The starting design was a 123-residue nanobody with this sequence: EVQLLESGGGEVQPGGSLRLSCAASGFTISRAVTSWYRQAPGKQREWVSTILRKGKTQYAESVKGRFTISRDNAKNTLYLQMSSLRAEDTAVYYCARNYGYVPSEYISAFLVWGQGTLVTVKP

Its target was a cupin domain-containing protein from Mycobacteriales, possibly a single domain of it: MNPPLQARAFSVNWDDIEEDVIRPGVRRKIYATDEVMLCWHHLSRGMDLRPHSHGDFDQLALVLEGEADYYVEGIAHRMSAGSMLLVPAKQMHHIEPLSEFCINLDVFTPPRKDYAGIGFRTSDH

Here is the predicted structure of the unmutated complex.
């Protein structure tokens, strides 16, 4: 039996990761394994708000910096650095930055395949 | 549209050197996370090396000290300098753009691949 190749642990910083401009006021970085995807977003106050839902997965939403109202099924949840909120599958949600910008981290399990690959332009934010 | 085109493969004697190139289009290589993978006959594709957006590099243990990943931002091209080549380095080498960051041992839908270039290290 051949031993499996073992991953060597490496640290990375969000500054080391490619940034995509999704639309005005919305920038994204992705860190993904086969099991978990982290989506880092820089969201500017005044960005166009786009309520949305998705059917196949829950989303854990965190605010890492700044202030925001996070809406789930129309109910606002005030979030600041360190706040976390579960968005169950199929529920309508969006985030409204209240500070000049906020840093939002979304965690998905399993990873979202619609954010990957050539030609990706889908945005929940 | 993102495209990656590898070149520079060929036959080489043990202990020899090759430089692989990967011409990138549809994205700016200096802002991206890009990697080399390889697939030997009959084996799964395996990670070789990654260069991060700010230029930090990562290497598989089997190639560390022998291979160097680099890029030429003006030519939008990724390189792999291979030295001290061994028979076990024989493989098709692929460059990949990581859409985001994918840790070294994972093969996922977040990678966009080139078509590969064959490196053969003679017995």
């Amino acid at each position: 039996m051949n031993p499996p190749l073992q991953a060597r642990a490496f640290s990375v910083n969000w500054d080391d990761i490619e940034e995509d401009v999704i639309r005005p006021g919305v920038r994204r970085k992705i860190y993904a394994t086969d099991e978990v995807m982290l989506c880092w977003h820089h969201l500017s106050r005044g960005m166009d708000l786009r309520p949305h839902s998705h059917g196949d997965f829950d989303q854990l939403a965190l605010v890492l910096e700044g202030e925001a109202d996070y809406y789930v099924e129309g109910i606002a949840h005030r979030m600041s650095a360190g706040s976390m909120l579960l968005v169950p599958a199929k529920q309508m949600h969006h985030i409204e930055p209240l500070s000049e910008f906020c840093i939002n981290l979304d965690v998905f399990t399993p990873p979202r395949k619609d954010y990957a690959g050539i030609g990706f332009r889908t945005s929940d934010h | 549209e993102v495209q990656l085109l590898e070149s520079g493969g060929g036959e080489v004697q043990p202990g020899g050197s090759l430089r692989l190139s990967c011409a990138a289009s549809g994205f700016t290589i200096s802002r991206a996370v890009t990697s080399w993978y390889r697939q030997a006959p009959g084996k799964q594709r395996e990670w070789v090396s990654t260069i991060l957006r700010k230029g930090k590099t990562q290497y598989a243990e089997s190639v560390k000290g022998r291979f160097t990943i680099s890029r030429d931002n003006a030519k939008n091209t990724l390189y792999l300098q291979m030295s001290s080549l061994r028979a076990e380095d024989t493989a098709v080498y692929y460059c990949a753009r990581n859409y985001g960051y994918v840790p070294s041992e994972y093969i996922s839908a977040f990678l966009v691949w080139g078509q590969g270039t064959l490196v053969t290290v003679k017995p």

All structures and binding outcomes described here were computed, and none was measured in an experiment. Numbering is sequential along each chain, not by an antibody scheme.

The nanobody sat mainly on its CDR2 and CDR3 loops. In CDR2, R53 and K54 met the target's acidic helical residues D15 and D16. In CDR3, Y101 paired its backbone with a target strand at I30 and A32, while R97 formed a salt bridge with target E18. Binder residues W47, Q58 and S104 gathered around target F10.

## Candidate 1: Y99N and E105D

In CDR3, Y99 hydrogen-bonded to target D20 and lay against I30 and F120, while E105 grazed target L5 and Q6. The mutations gave a poorer predicted binder than the start. No reliable pose emerged, but asparagine may have been too short to span the tyrosine's site.

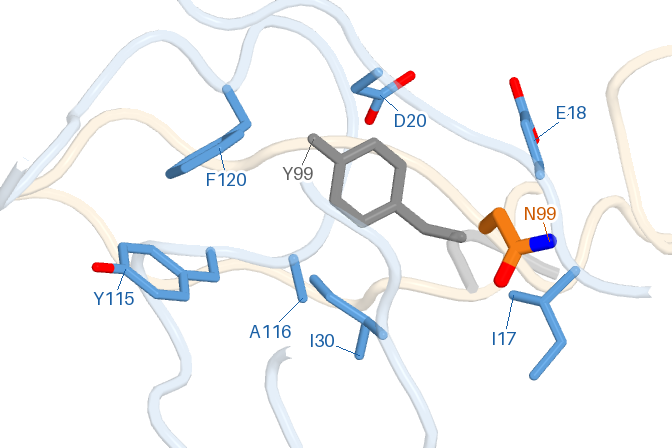
Y99N overlaid on the earlier pose, with the old side chain gray, the new one orange and target residues, including D20, I30 and F120, blue. Dashes in these pictures mark polar contacts in a single prediction; some don't hold up in repeat predictions, and the text doesn't count them.

## Candidate 2: Y99F and Y101L

Two CDR3 tyrosines changed: Y99, the partner of target D20, and Y101, which rested on target V12, I17 and Y31. This candidate was a poorer predicted binder and could not be placed with confidence. Losing either the hydroxyl at 99 or the aromatic ring at 101 could have been responsible.

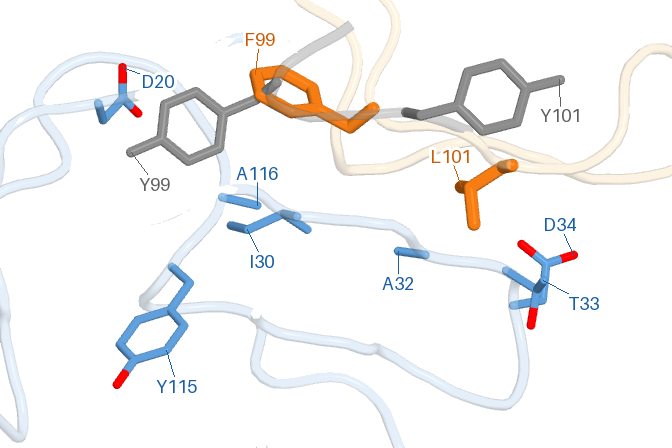
Y101L and Y99F overlaid on the earlier pose, near target D20, I30 and A32.

## Candidate 3: Q58Y and V112Y

Tyrosines replaced Q58 in CDR2, which touched target F10, and V112 in CDR3, which touched target I118. The result was a poorer predicted binder. Its pose was uncertain, so crowding of these target loops by the larger rings remained a conjecture.

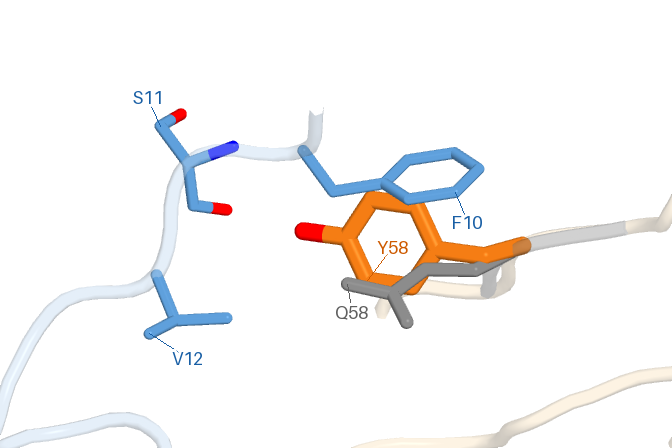
Q58Y overlaid on the earlier pose, beside target F10, S11 and V12.

## Candidate 4: A32V and Y99F

The binder's A32, in CDR1, only brushed target E18, whereas Y99 made its hydrogen bond to target D20. Mutating both produced a poorer predicted binder, with no dependable pose. Phenylalanine's inability to make that bond was a plausible cause, though the valine could also have contributed.

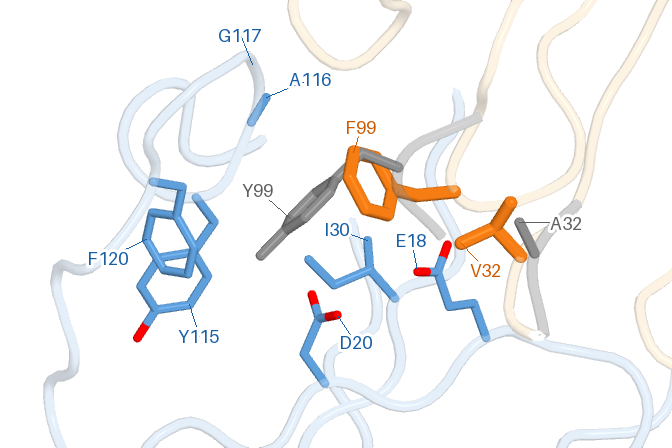
Y99F and A32V overlaid on the earlier pose, with target E18, D20 and I30.

## Candidate 5: V102T and Y106R

Within CDR3, V102 had slight contact with target A32, and Y106 leaned on target T33 and D34. The candidate proved a poorer predicted binder. Arginine might have been expected to suit the acidic D34, and without a trustworthy pose the loss went unexplained.

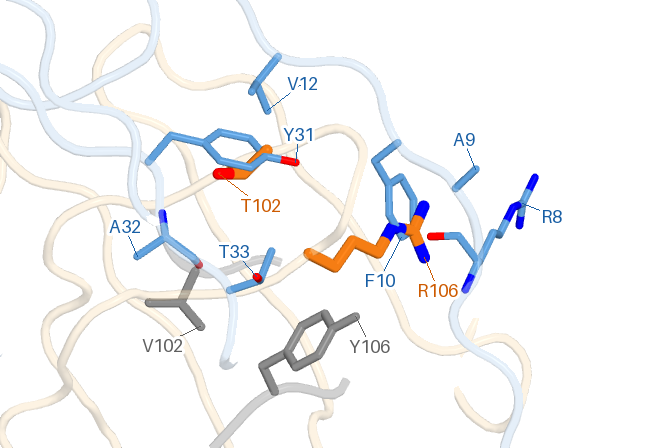
Y106R and V102T overlaid on the earlier pose, near target Y31, A32 and T33.

## Candidate 6: A32V and Y99D

Valine replaced binder A32 at the edge of target E18, and aspartate replaced Y99 next to target D20, I30 and F120. A poorer predicted binder resulted, leaving the start as the running best. The pose was unresolved, but a short acidic side chain would probably have lost packing and repelled D20.

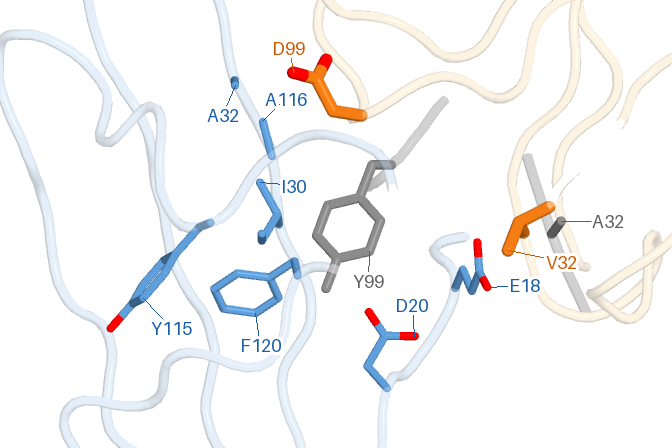
Y99D and A32V overlaid on the earlier pose, with target E18, D20 and F120.

## Candidate 7: R31K and K54R

Both mutations conserved positive charge. R31 in CDR1 scarcely reached target E18, and K54 in CDR2 formed a salt bridge with target D15. The pair made a better predicted binder, which became the running best.

K31 stayed marginal, but R54 bridged to both D15 and D16, and binder K56 gained a hydrogen bond to the backbone of target S11. Arginine's broad guanidinium group can serve neighboring carboxylates, a likely reason for the gain, although neither mutation was tried alone.

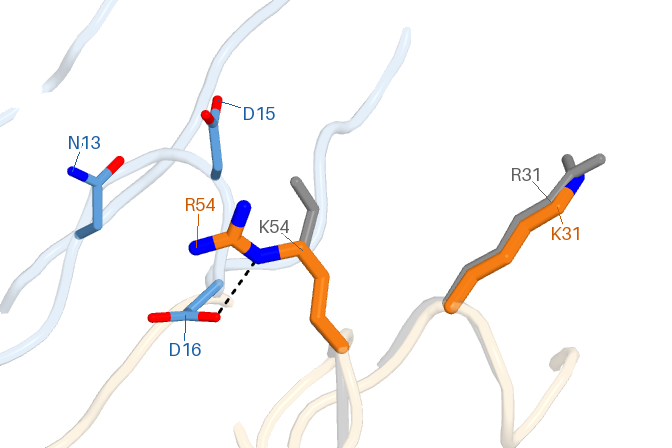
K54R and R31K, with target N13, D15 and D16.

## Candidate 8: Y99R and I107L

In the running best, Y99 now only skimmed target I30, G117 and R121, and I107, also in CDR3, hardly met target D34. This candidate was a better predicted binder, and both mutations were carried forward.

R99 formed a salt bridge with target D20 and touched G117, while L107 settled against target A32, T33, D34 and P111. Binder W47, V102 and P103 also gained contacts with target R8. Charge pairing, wider packing or both may have helped.

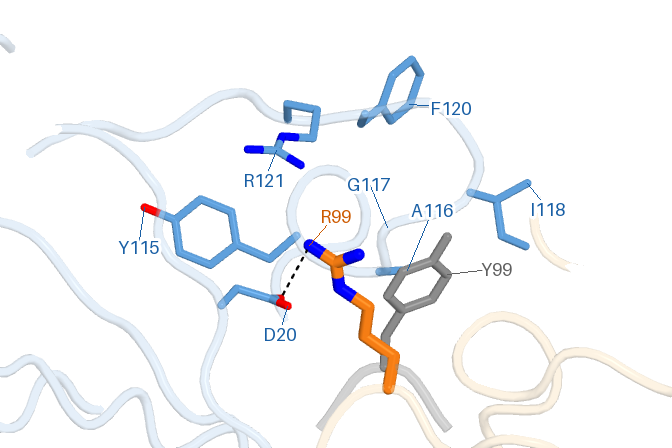
Y99R, with target D20, A116, G117 and F120.

## Candidate 9: V33P and A109L

V33 in CDR1 lay at the fringe of target D16, I17 and E18, and A109 in CDR3 at the fringe of target A116. Their replacement yielded a far poorer predicted binder. P33 remained peripheral and L109 reached target K113, but binder R53 and S104 lost their packing against target I17 and A7, respectively. Proline may have strained the backbone, since the contacts alone hardly explained so large a drop.

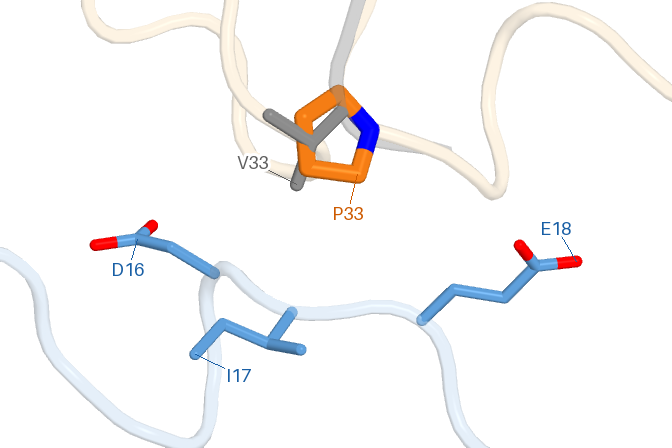
V33P, beside target D16, I17 and E18.

## Candidate 10: Y106N and L107M

Binder Y106 touched target L5 and D34 and hydrogen-bonded to the L5 backbone, while L107 covered target A32 to D34 and P111. Predicted binding was about the same, and the running best stood. N106 hydrogen-bonded to D34 and binder R99 to the backbone of target A116, but M107 found no stable contact. The gains and losses may have cancelled.

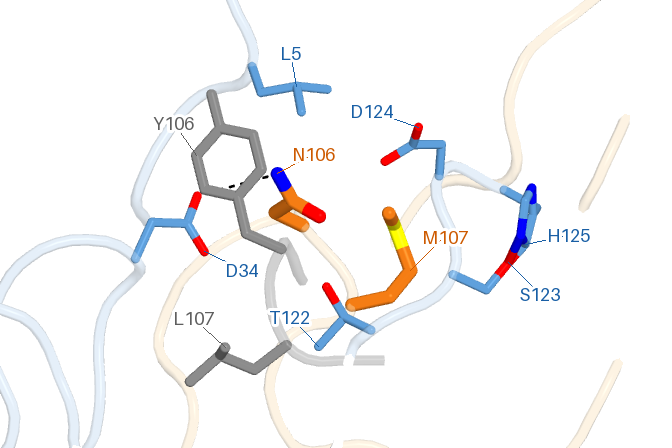
L107M and Y106N near target L5 and D34, with the old binder overlaid on the new pose.

## Candidate 11: R53T and R54D

In CDR2, R53 hydrogen-bonded to the backbone of target D15 and D16, and R54 paired with their charges. The candidate was a far poorer predicted binder and had no credible pose. Removing two positive charges and adding a negative one probably turned attraction to this acidic patch into repulsion.

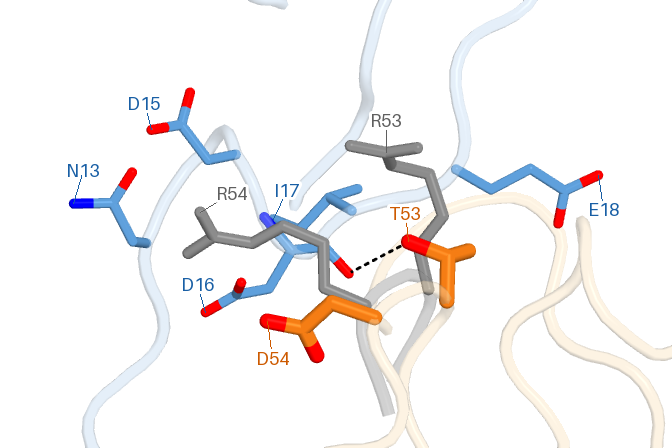
R53T and R54D, with target D15, D16 and E18.

## Candidate 12: Y101W and F110W

Tryptophan replaced two CDR3 aromatics: Y101, on target V12, I17 and Y31, and F110, on target I30, M37, Y115 and A116. Together they made a poorer predicted binder.

W101 kept the backbone pairing and added target L5 and F10, while W110 traded M37 and Y115 for F120. The pose shifted, and binder W47 lost target F10. The larger rings seemed to win local contacts at the expense of the overall fit.

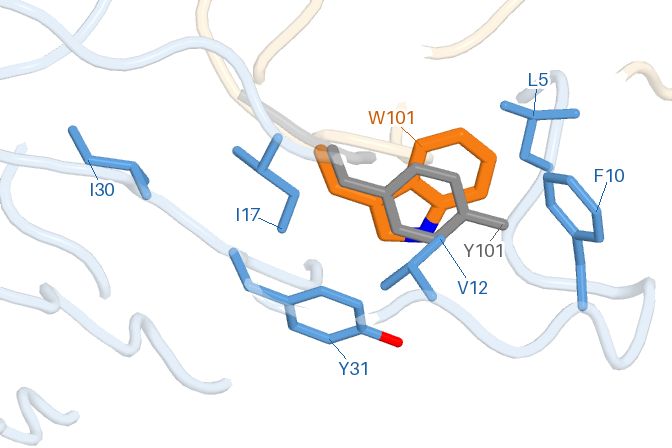
Y101W, among target L5, F10, V12, I17 and Y31.

## Candidate 13: L52F and E105G

L52 in CDR2 rested on target D16, and E105 in CDR3 now held a salt bridge with target R8. Against the running best, this was a poorer predicted binder. F52 added target F10 and V12, and G105 made a backbone hydrogen bond with target L5. The lost salt bridge or glycine's flexibility may have outweighed those additions.

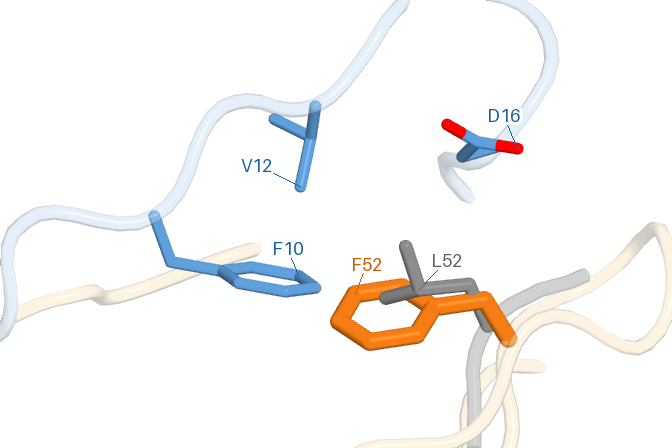
L52F, with target F10, V12 and D16.

## Candidate 14: N98H and Y106S

In CDR3, N98 was just within reach of target E18, and Y106 contacted target L5 and D34. The mutations produced a better predicted binder and a new running best.

H98 remained marginal, S106 lay against target T33, and binder L52 regained target V12. Binder R53 lost its packing on target I17 but also its closeness to the like-charged target K29. A smaller residue at 106 may have let the loops settle, though the contacts gave no clear explanation and histidine's share was unknown.

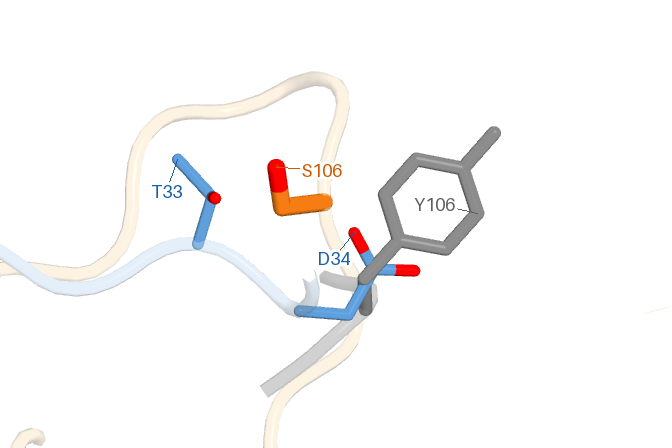
Y106S beside target T33 and D34, with the old binder overlaid on the new pose.

## Candidate 15: R54I and F110R

Binder R54 bridged target D15 and D16, and F110 nestled among target I30, A32, M37, Y115 and A116. A far poorer predicted binder followed, with no well-defined pose. Either mutation could have been costly, as one removed salt bridges and the other brought a charge to a largely nonpolar site.

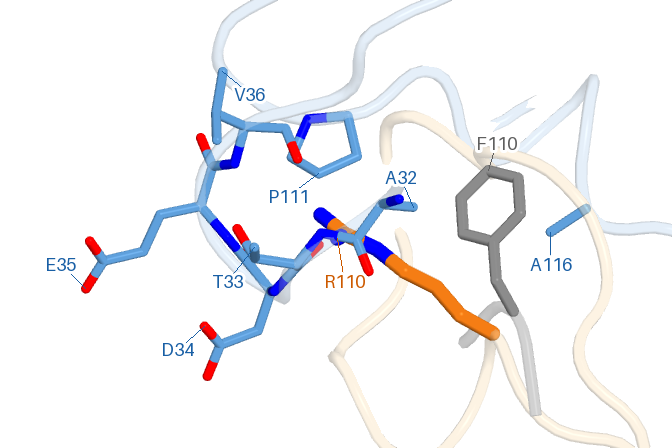
F110R overlaid on the earlier pose, near target A32, P111 and A116.

## Candidate 16: L52V and P103Q

Binder L52 touched target V12 and D16, and P103 sat on target Y31 and T33. The candidate was a comparable predicted binder and was not carried forward. In a shifted pose, Q103 hydrogen-bonded to target R8, Y31 and A32, while V52 lost target V12 and binder F110 lost target A32. New polar contacts apparently balanced the lost packing.

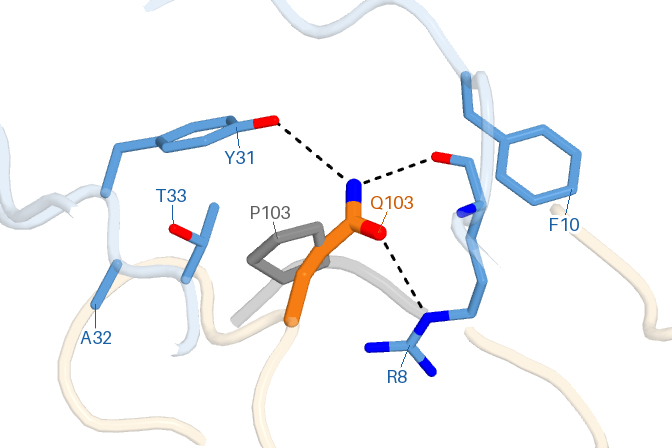
P103Q, with target R8, Y31, A32 and T33.

## The final design and the target's preferences

Candidate 14 was the best overall, carrying R31K, K54R, N98H, Y99R, Y106S and I107L: EVQLLESGGGEVQPGGSLRLSCAASGFTISKAVTSWYRQAPGKQREWVSTILRRGKTQYAESVKGRFTISRDNAKNTLYLQMSSLRAEDTAVYYCARHRGYVPSESLSAFLVWGQGTLVTVKP

It was a far better predicted binder than the start, with an interface modelled at moderate confidence.

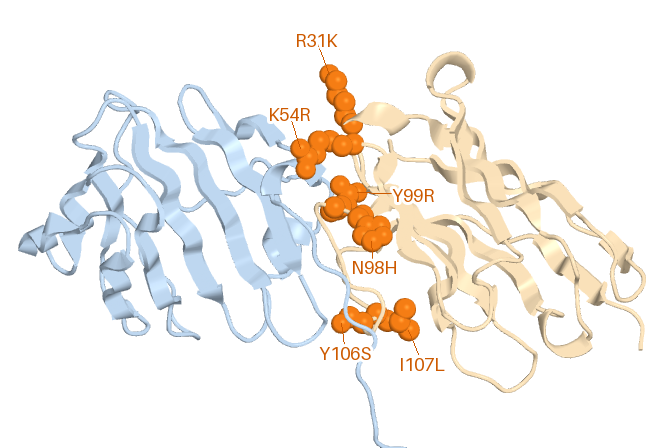
The final complex, with the target pale blue, the binder pale orange and side chains that differ from the start as orange spheres.

The predictions favored arginines at binder positions 53 and 54, facing target D15 and D16, with R97 retained opposite target E18. At 99 they favored a long hydrogen-bond donor, arginine, which first met target D20 and finally the backbone of A116. The nonpolar contacts centered on Y101 along the target strand, F110 against target I30 and M37, and W47 on target F10. Small polar residues were accommodated at binder position 106.

Because mutations came in pairs, these preferences remained inferences. The predictions disfavored removing positive charge from CDR2, placing short or acidic residues at 99, introducing proline at 33 or charge at 110, and enlarging side chains that already fitted, even when the added bulk reached more of the target.